Minibinder design against Sulfurospirillum asparaginase

The target is asparaginase from Sulfurospirillum sp.

Target sequence: MGVALIEILITGGTIAKSYDEISGELIFDEEHLKKMILQSRVNFKPKITKLFLKDSLDMDEDDRQMIYEAVNSSSSKKIIILHGTDTMVQTASKLSTITGKRIILTGAMIPYAFKNSDALFNLGSAFGAIGTNESGVFILMNGTTFKWDEVKKDKKLGEFVKKI

Starting binder: MVTVEQLIRYIQKQIEKGEKAKRALGELAFIVTAYDEEEIDEVIRFLEERIKNPYARKMLKKARENVEIQANR

Here is the predicted structure of the unmutated complex.
């Protein structure tokens, strides 16, 4: 089996949720993410690894350590991490000591089930942005790619904004 | 796609969870902005007429503010 050029790590967040008509709930749905990639006619095959399915506010240090180990041990040098938005910067900070890899964290503010969701846009933007050779840890949300240490989530606006 | 009726049902289920749902209700302020611009004011008004929970209504008020912020960009 060959080395995958890009690995996608699934950790949860709004981007990983679908609406379940029977329960009336937003539920984590790993297959939903695979369907988003398929509908986009992606013409390469990334390695997709589910680590866990959590909102980022429910993550603890063991969860972030699991992400760190998965990135560090990956044979891929290009990693996309699907992550909840609330503590995304905290995870990015932990990954910042990893060298020689291009790491992009992304997620969604609005579940894909809603007509004007940002989920598919952010996923597609991450696929486009991962292709360059610049190593480091980046957060890509809503049309902007930030270095991990130059961004914060403005919780009042629900936006990622440049820090300082 | 989730309809307004389905959204109301979702919100009511979260309200039934009490404090455990506060995070999910907080997201309401952004979810409503996913509707088309010509529909957003009507959707917010429709939800306000049917959702009485004080925290959910506070989040609907924030949704109105978010719509105004985006419209002024």
């Amino acid at each position: 089996m060959g080395v995958a050029l890009i690995e996608i790590l699934i950790t949860g967040g709004t981007i990983a949720k679908s609406y379940d008509e029977i329960s009336g709930e937003l539920i984590f749905d790993e297959e939903h993410l695979k369907k988003m990639i398929l509908q986009s006619r992606v013409n390469f095959k990334p390695k997709i690894t589910k680590l866990f399915l959590k909102d980022s506010l429910d993550m603890d240090e063991d969860d972030r350590q699991m992400i760190y180990e998965a990135v560090n041990s990956s044979s891929s040098k290009k990693i996309i991490i699907l992550h909840g938005t609330d503590t995304m910067v905290q995870t990015a900070s932990k990954l910042s000591t990893i060298t020689g890899k291009r790491i992009i964290l992304t997620g969604a503010m609005i579940p894909y089930a809603f007509k004007n969701s940002d989920a598919l846009f952010n996923l597609g933007s991450a696929f486009g942005a991962i292709g360059t050779n610049e190593s480091g840890v980046f957060i890509l949300m809503n049309g902007t790619t930030f270095k991990w240490d130059e961004v914060k989530k403005d919780k009042k606006l629900g936006e990622f904004v440049k820090k300082i | 796609m989730v309809t307004v009726e389905q959204l109301i049902r979702y919100i009511q289920k979260q309200i039934e969870k009490g404090e455990k749902a506060k995070r999910a209700l907080g997201e309401l302020a952004f979810i409503v902005t996913a509707y088309d611009e010509e529909e957003i004011d009507e959707v917010i008004r429709f939800l306000e007429e049917r959702i009485k929970n004080p925290y959910a209504r506070k989040m609907l008020k924030k949704a109105r503010e978010n719509v105004e912020i985006q419209a002024n960009r």

All structures and changes in binding described here are computed predictions, with no measurement to confirm them.

The first candidate, A34V + R73A, is predicted to weaken binding. Binder Ala34 rests against target Ile110 and forms a backbone hydrogen bond with Asn116, whereas the branched valine lies against Lys115 and Asn116 without that bond. Removing binder Arg73 also removes a salt bridge to target Glu159. Either loss could matter, and the starting design remains the template, the best design so far.

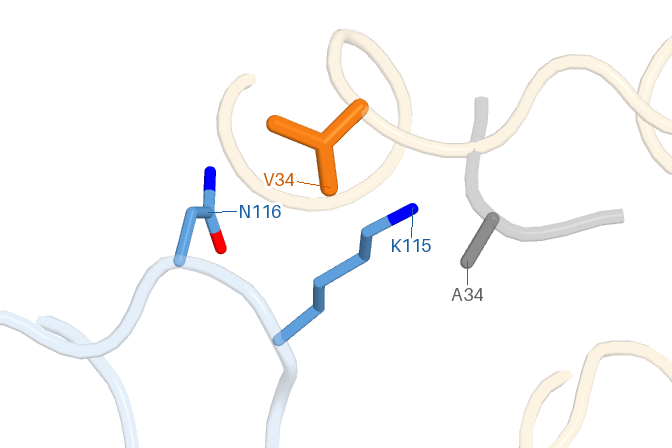
A34V beside target Lys115 and Asn116, with the old side chain in gray, the new one in orange and target residues in blue. The close-ups each come from a single predicted structure, whose polar contacts are dashed; the description keeps to bonds found in a majority of the models.

M1E + Y10I + I31W + D36E ranks higher and becomes the template. Binder Ile31, in helix 2, touches only target Pro111 and Phe114, while tryptophan also reaches Thr14, Lys17, Tyr19 and Ile110. Its broad ring plausibly fills this largely nonpolar site better, though the mutations are not tested singly. As the binder shifts, its Ile10 meets target Glu21 instead of Glu25 and Leu26, its Glu1 keeps only target Lys115, and its Glu36 loses the salt bridge to that lysine.

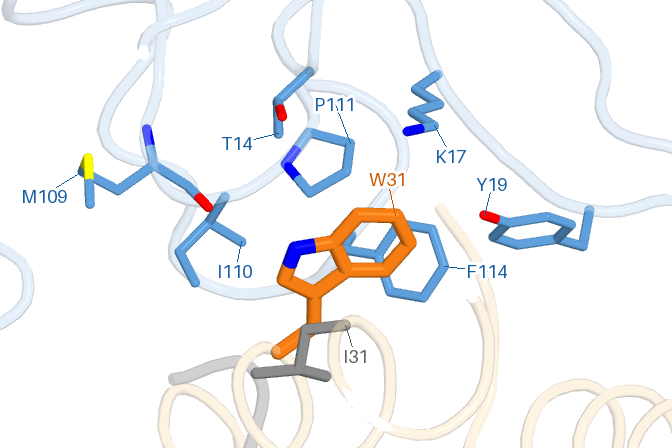
I31W among target Thr14, Lys17, Tyr19, Ile110, Pro111 and Phe114.

With R23H + F30Y, predicted affinity is much lower. Binder Arg23 gives up salt bridges to target Asp55 and Asp58, and the histidine hydrogen bonds to Asp86 instead. In a shifted pose, binder Tyr30 keeps target Met109, trades Ile110 for Gly158 and bonds to the Lys155 backbone. The lost charge pairs may contribute, but the contacts do not settle the cause.

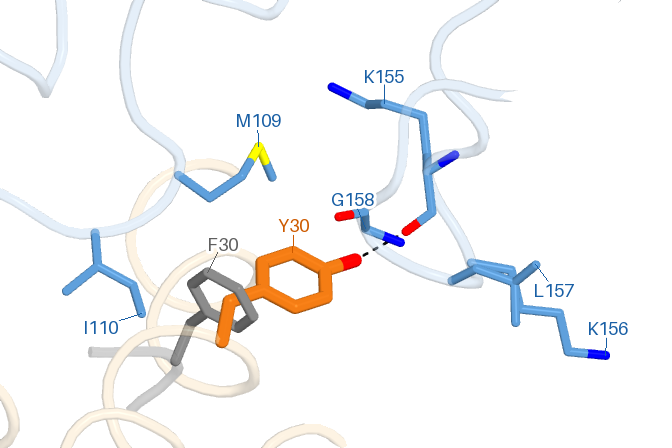
F30Y near target Met109, Ile110, Lys155 and Gly158.

R23E + W31Y + E37K is disfavored by the calculation. Binder Tyr31 retains only target Ile110 and Phe114 from the wide tryptophan footprint. The charge reversals break the salt bridges from binder position 23 to target Asp55 and Asp58, and from position 37 to target Lys115. Both now carry the same charge as their former partners, which probably adds to the cost.

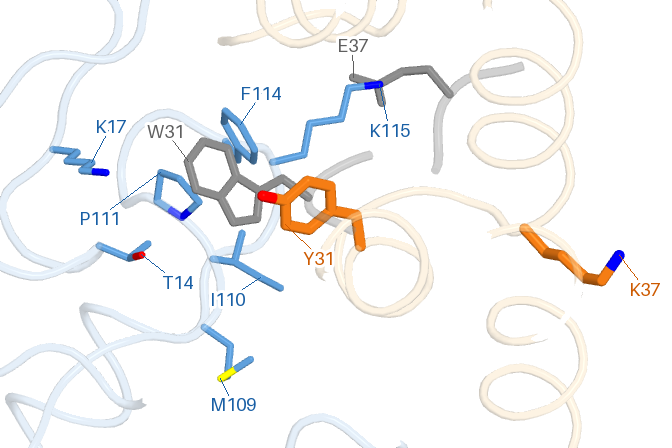
W31Y + E37K with target Ile110, Pro111, Phe114 and Lys115.

L28K + F30Y + E37H ranks far lower, and the binder cannot be placed reliably. In the template, binder Leu28 lies against target Phe114, Phe30 against Met109 and Ile110, and Glu37 pairs with Lys115. A charge beside the aromatic ring and a lost salt bridge are possible causes.

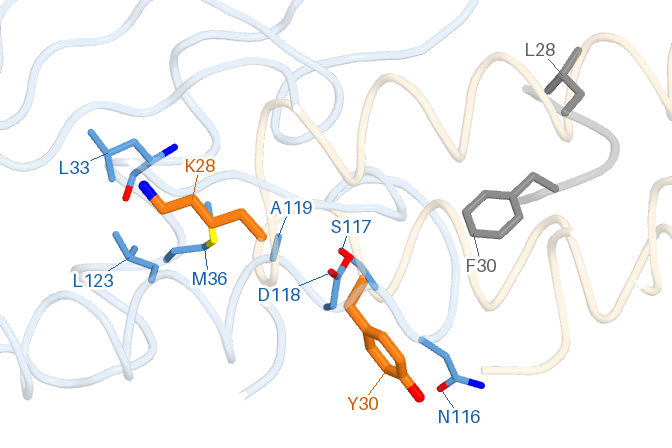
F30Y + L28K laid onto the template's pose, with target Asn116, Ser117, Asp118 and Ala119.

For K13Y + A24Q + F30L + Y35Q, the calculation predicts much weaker binding and finds no dependable pose. The mutations disturb binder Lys13's hydrogen bond to the target Ile22 backbone and Ala24's fit against target Tyr19. They also remove the binder rings that cover target Met109, Ile110, Phe114 and Lys115. Their effects cannot be separated.

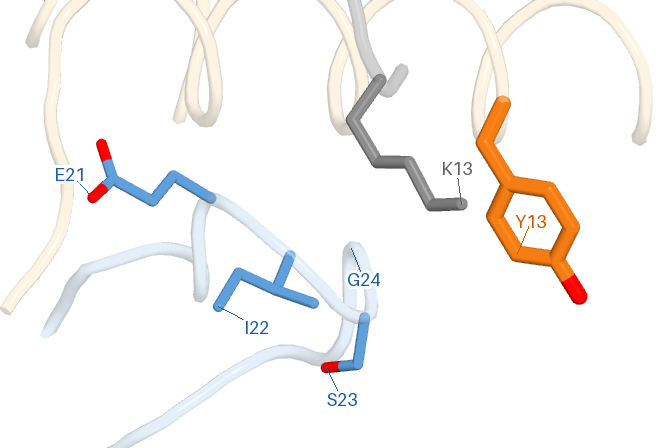
K13Y laid onto the template's pose beside target Glu21, Ile22, Ser23 and Gly24.

Predicted affinity falls with K17R + A34G + E37D + K58E. Binder Arg17 preserves the salt bridge to target Glu25 but loses the backbone bond to Gly24. Binder Gly34 gives up target Ile110 and the bond to Asn116, and the shorter Asp37 no longer holds target Lys115. Binder position 58 stays clear of the target. Even conservative changes seem able to cost contacts that depend on reach.

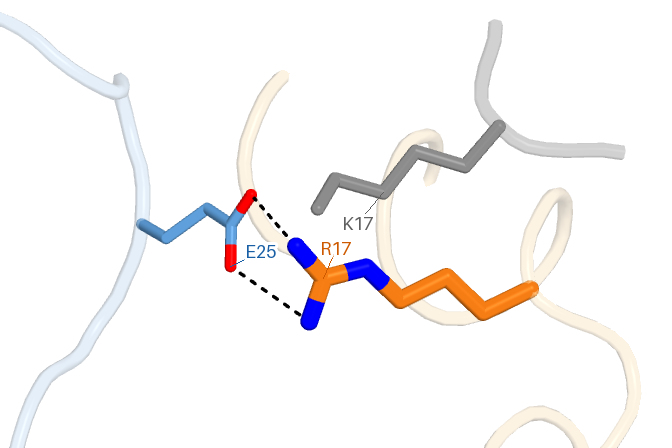
K17R beside target Glu25.

V2A + K13R + Q14W + K17I is strongly disfavored, leaving the pose uncertain. In the template, binder Val2 nestles against target Ala113 and Phe114, while Lys13, Gln14 and Lys17 bond to the target backbone at Ile22 and Gly24. Isoleucine can replace neither the lysine's hydrogen bond nor its salt bridge to target Glu25, so this polar edge may be undone.

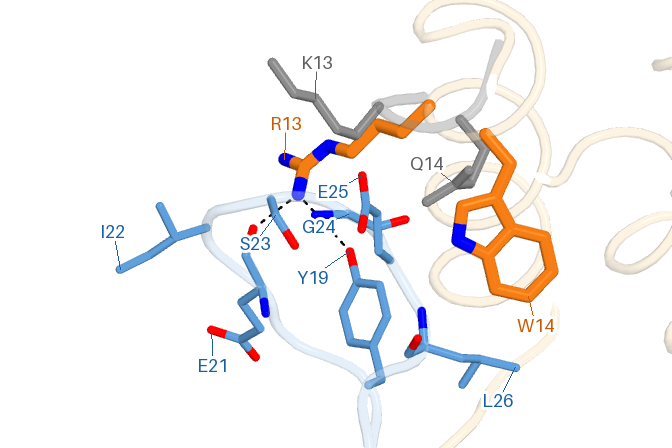
K13R + Q14W along target Ile22, Ser23, Gly24 and Glu25.

V2I + F30S + A34G is predicted to weaken binding considerably. Binder Ile2 keeps the valine's contacts and adds target Tyr19. However, binder Ser30 only grazes target Met109 and Ile110, and Gly34 again loses Ile110 and the Asn116 bond. Stripping nonpolar cover from this patch is the likelier explanation.

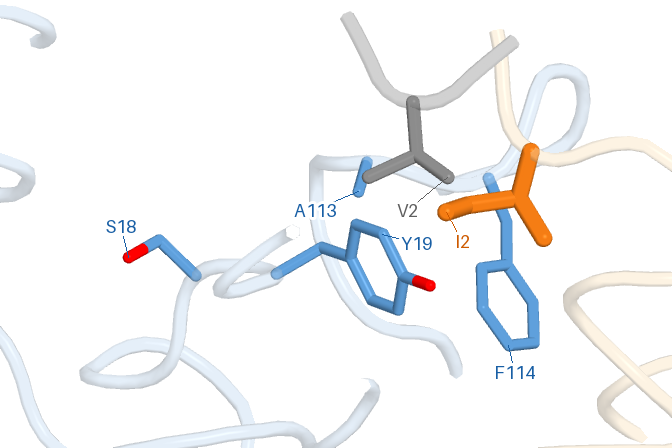
V2I with target Tyr19, Ala113 and Phe114.

V2L + E27Q + Y35E ranks much lower, with no trustworthy placement. Glutamine cannot reproduce binder Glu27's salt bridge to target Lys17, although it removes a like charge near target Asp55. Binder Tyr35 loses the ring that lies against target Phe114 and Lys115, and leucine reshapes the binder's contact with target Ala113. Which change matters most is unclear.

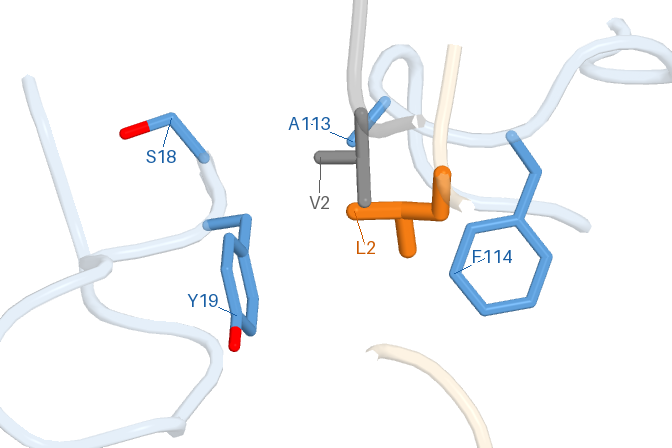
V2L with target Tyr19, Ala113 and Phe114.

E1M + I10L + W31I + E36D, which largely restores the starting sequence, has lower predicted affinity. Binder Met1 regains target Phe114, Leu10 touches target Tyr19, Glu25, Leu26 and Phe114, and Asp36 merely brushes target Lys115. Binder Ile31 falls back to target Pro111 and Phe114. That the gains do not compensate supports the case for tryptophan.

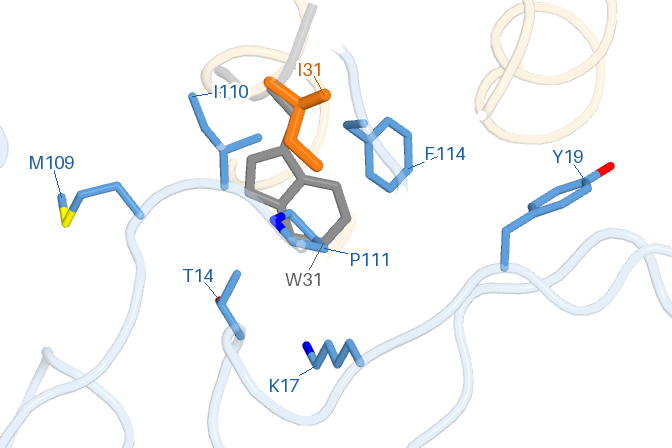
W31I among target Thr14, Lys17, Tyr19, Ile110, Pro111 and Phe114.

R23H + F30Y + K62D is predicted to strengthen binding and is adopted as the template. Only K62D separates it from the much lower-ranked R23H + F30Y, so that mutation makes the difference in this background. Binder Lys62 has no lasting contact, whereas aspartate meets target Lys156 and may better suit that lysine-rich loop. The pose shifts, and binder Tyr30 hydrogen bonds to target Lys153 while touching Met109, Leu157 and Gly158. Binder His23 keeps target Leu57 but lacks the arginine's salt bridges, so these are evidently dispensable here.

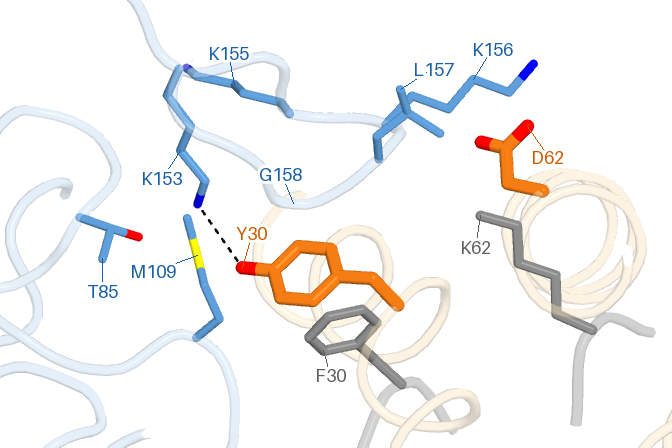
F30Y + K62D with target Met109, Lys153, Lys156, Leu157 and Gly158.

The calculation next tests A21G + E36D and favors it, so both mutations are carried forward. Binder Glu36 hardly reaches target Lys115, but aspartate forms a salt bridge with it. Binder position 21 has no steady contact before or after, so any effect is probably indirect. Elsewhere, binder Glu27 pairs with target Lys17 and Tyr30 returns to target Ile110.

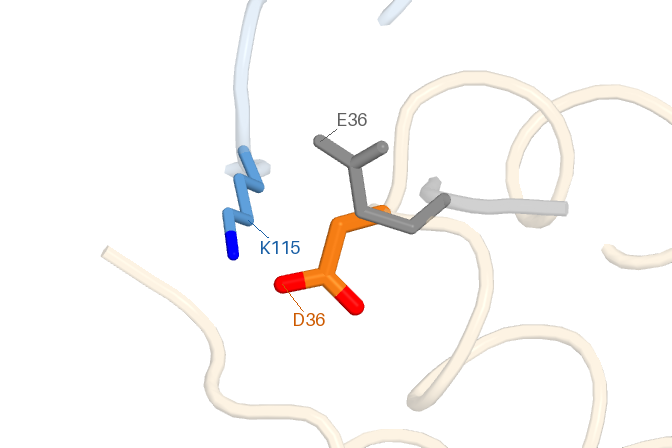
E36D beside target Lys115.

With E1N + I10G + H23T + E27M, predicted affinity drops sharply and no pose is convincing. Glycine removes binder Ile10's contact with target Tyr19 and Leu26 and may loosen helix 1, while methionine cannot pair with target Lys17. Binder Glu1, against target Lys115, and His23, only lightly engaged, seem to have less to lose.

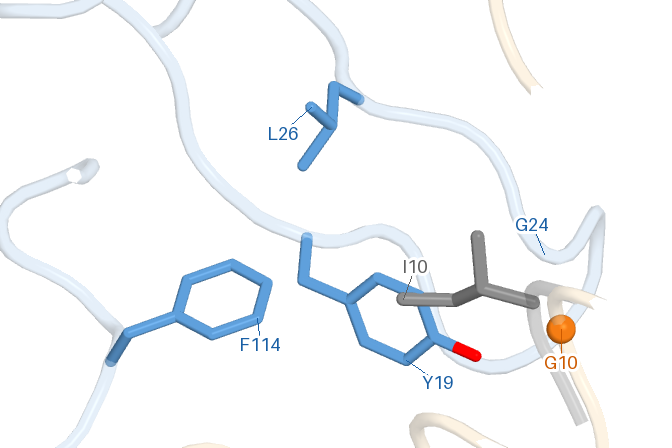
I10G with target Tyr19, Gly24, Leu26 and Phe114.

A24D + E27D + Y30F + W31F ranks lower. Binder Phe31 loses target Lys17, Leu26 and the hydrogen bond to the Met109 backbone, which needs tryptophan's ring nitrogen. The shorter binder Asp27 drops the salt bridge to target Lys17, and Asp24 finds no partner. Binder Phe30 still covers target Met109 and Ile110, making it a less likely cause.

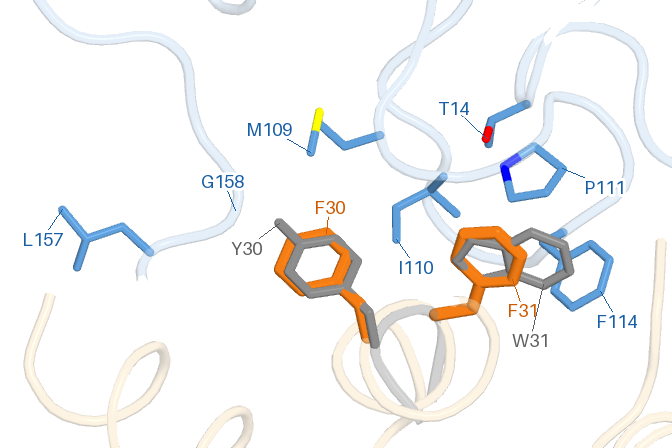
W31F + Y30F with target Thr14, Met109, Ile110, Pro111 and Phe114.

V2S + L7R + K13Q + K17Y is heavily disfavored, and its pose is unresolved. It replaces binder Val2 and Leu7, near target Phe114, with a polar and a charged residue. It also removes the binder lysines that engage the target Ser23 backbone and Glu25. Both changes plausibly loosen the binder's N-terminal portion.

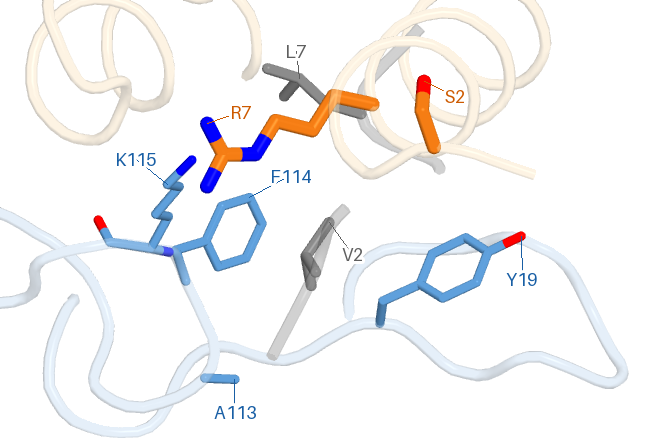
V2S + L7R laid onto the template's pose near target Tyr19, Ala113 and Phe114.

Q12E + A24E + Y30M is predicted to weaken binding. Binder Glu24 gains a salt bridge to target Lys17, but binder Glu27 loses its own, so the pairing simply moves. Binder Met30 keeps target Met109 and Ile110 and adds Gly158, while position 12 stays out of contact. These contacts do not clearly explain the decline.

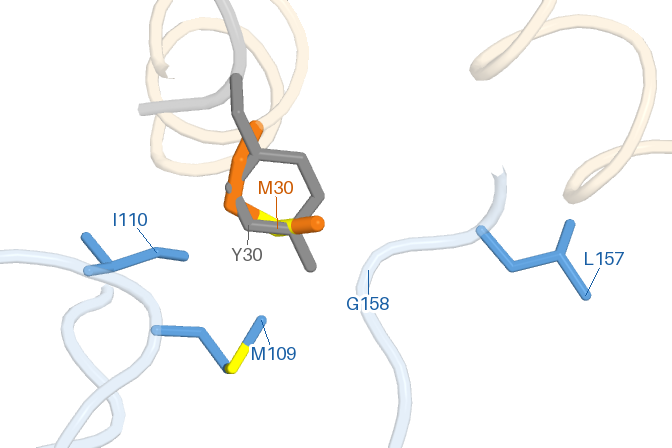
Y30M with target Met109, Ile110, Leu157 and Gly158.

The best design overall is the A21G + E36D candidate, which ranks far above the start and has a confidently predicted interface. Relative to the start, it carries M1E + Y10I + A21G + R23H + F30Y + I31W + K62D.

Final binder: EVTVEQLIRIIQKQIEKGEKGKHALGELAYWVTAYDEEEIDEVIRFLEERIKNPYARKMLKDARENVEIQANR

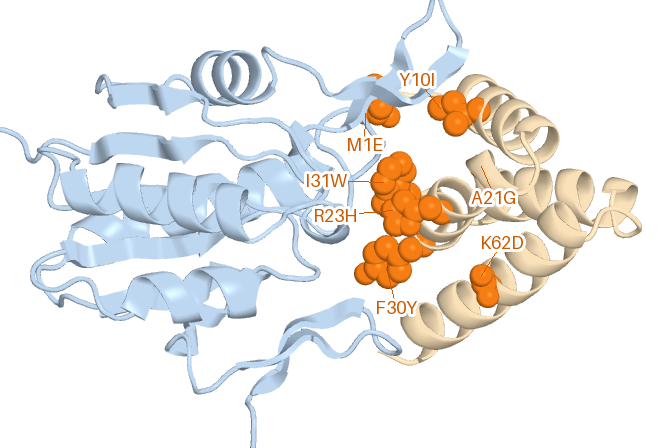
The final complex, with the target in pale blue, the binder in pale orange and side chains that differ from the start as orange spheres.

Against this target, the predictions favor a nonpolar center built on binder helix 2. Tryptophan at position 31 spans target Thr14, Lys17, Leu26, Ile110, Pro111 and Phe114, an aromatic ring at 30 covers Met109 and Ile110, and alanine at 34 fits by Ile110 and Asn116. Binder Val2 and Ile10 extend the nonpolar contact to target Phe114, Tyr19 and Leu26.

Around that center, the predictions favor complementary polar groups. Binder Lys13 and Lys17 engage the target Ser23 backbone and Glu25, Glu27 pairs with target Lys17, Asp36 and Glu39 with target Lys115, and Arg73 with target Glu159. Aspartate at binder position 62 is favored alongside His23 and Tyr30, although it has no steady contact in the final model. Most of this evidence comes from combined mutations, but it argues against shrinking binder position 31, putting serine at 30, replacing Ala34 with glycine or valine, placing positive charge near target Phe114 and Lys115, or removing the helix 1 lysines.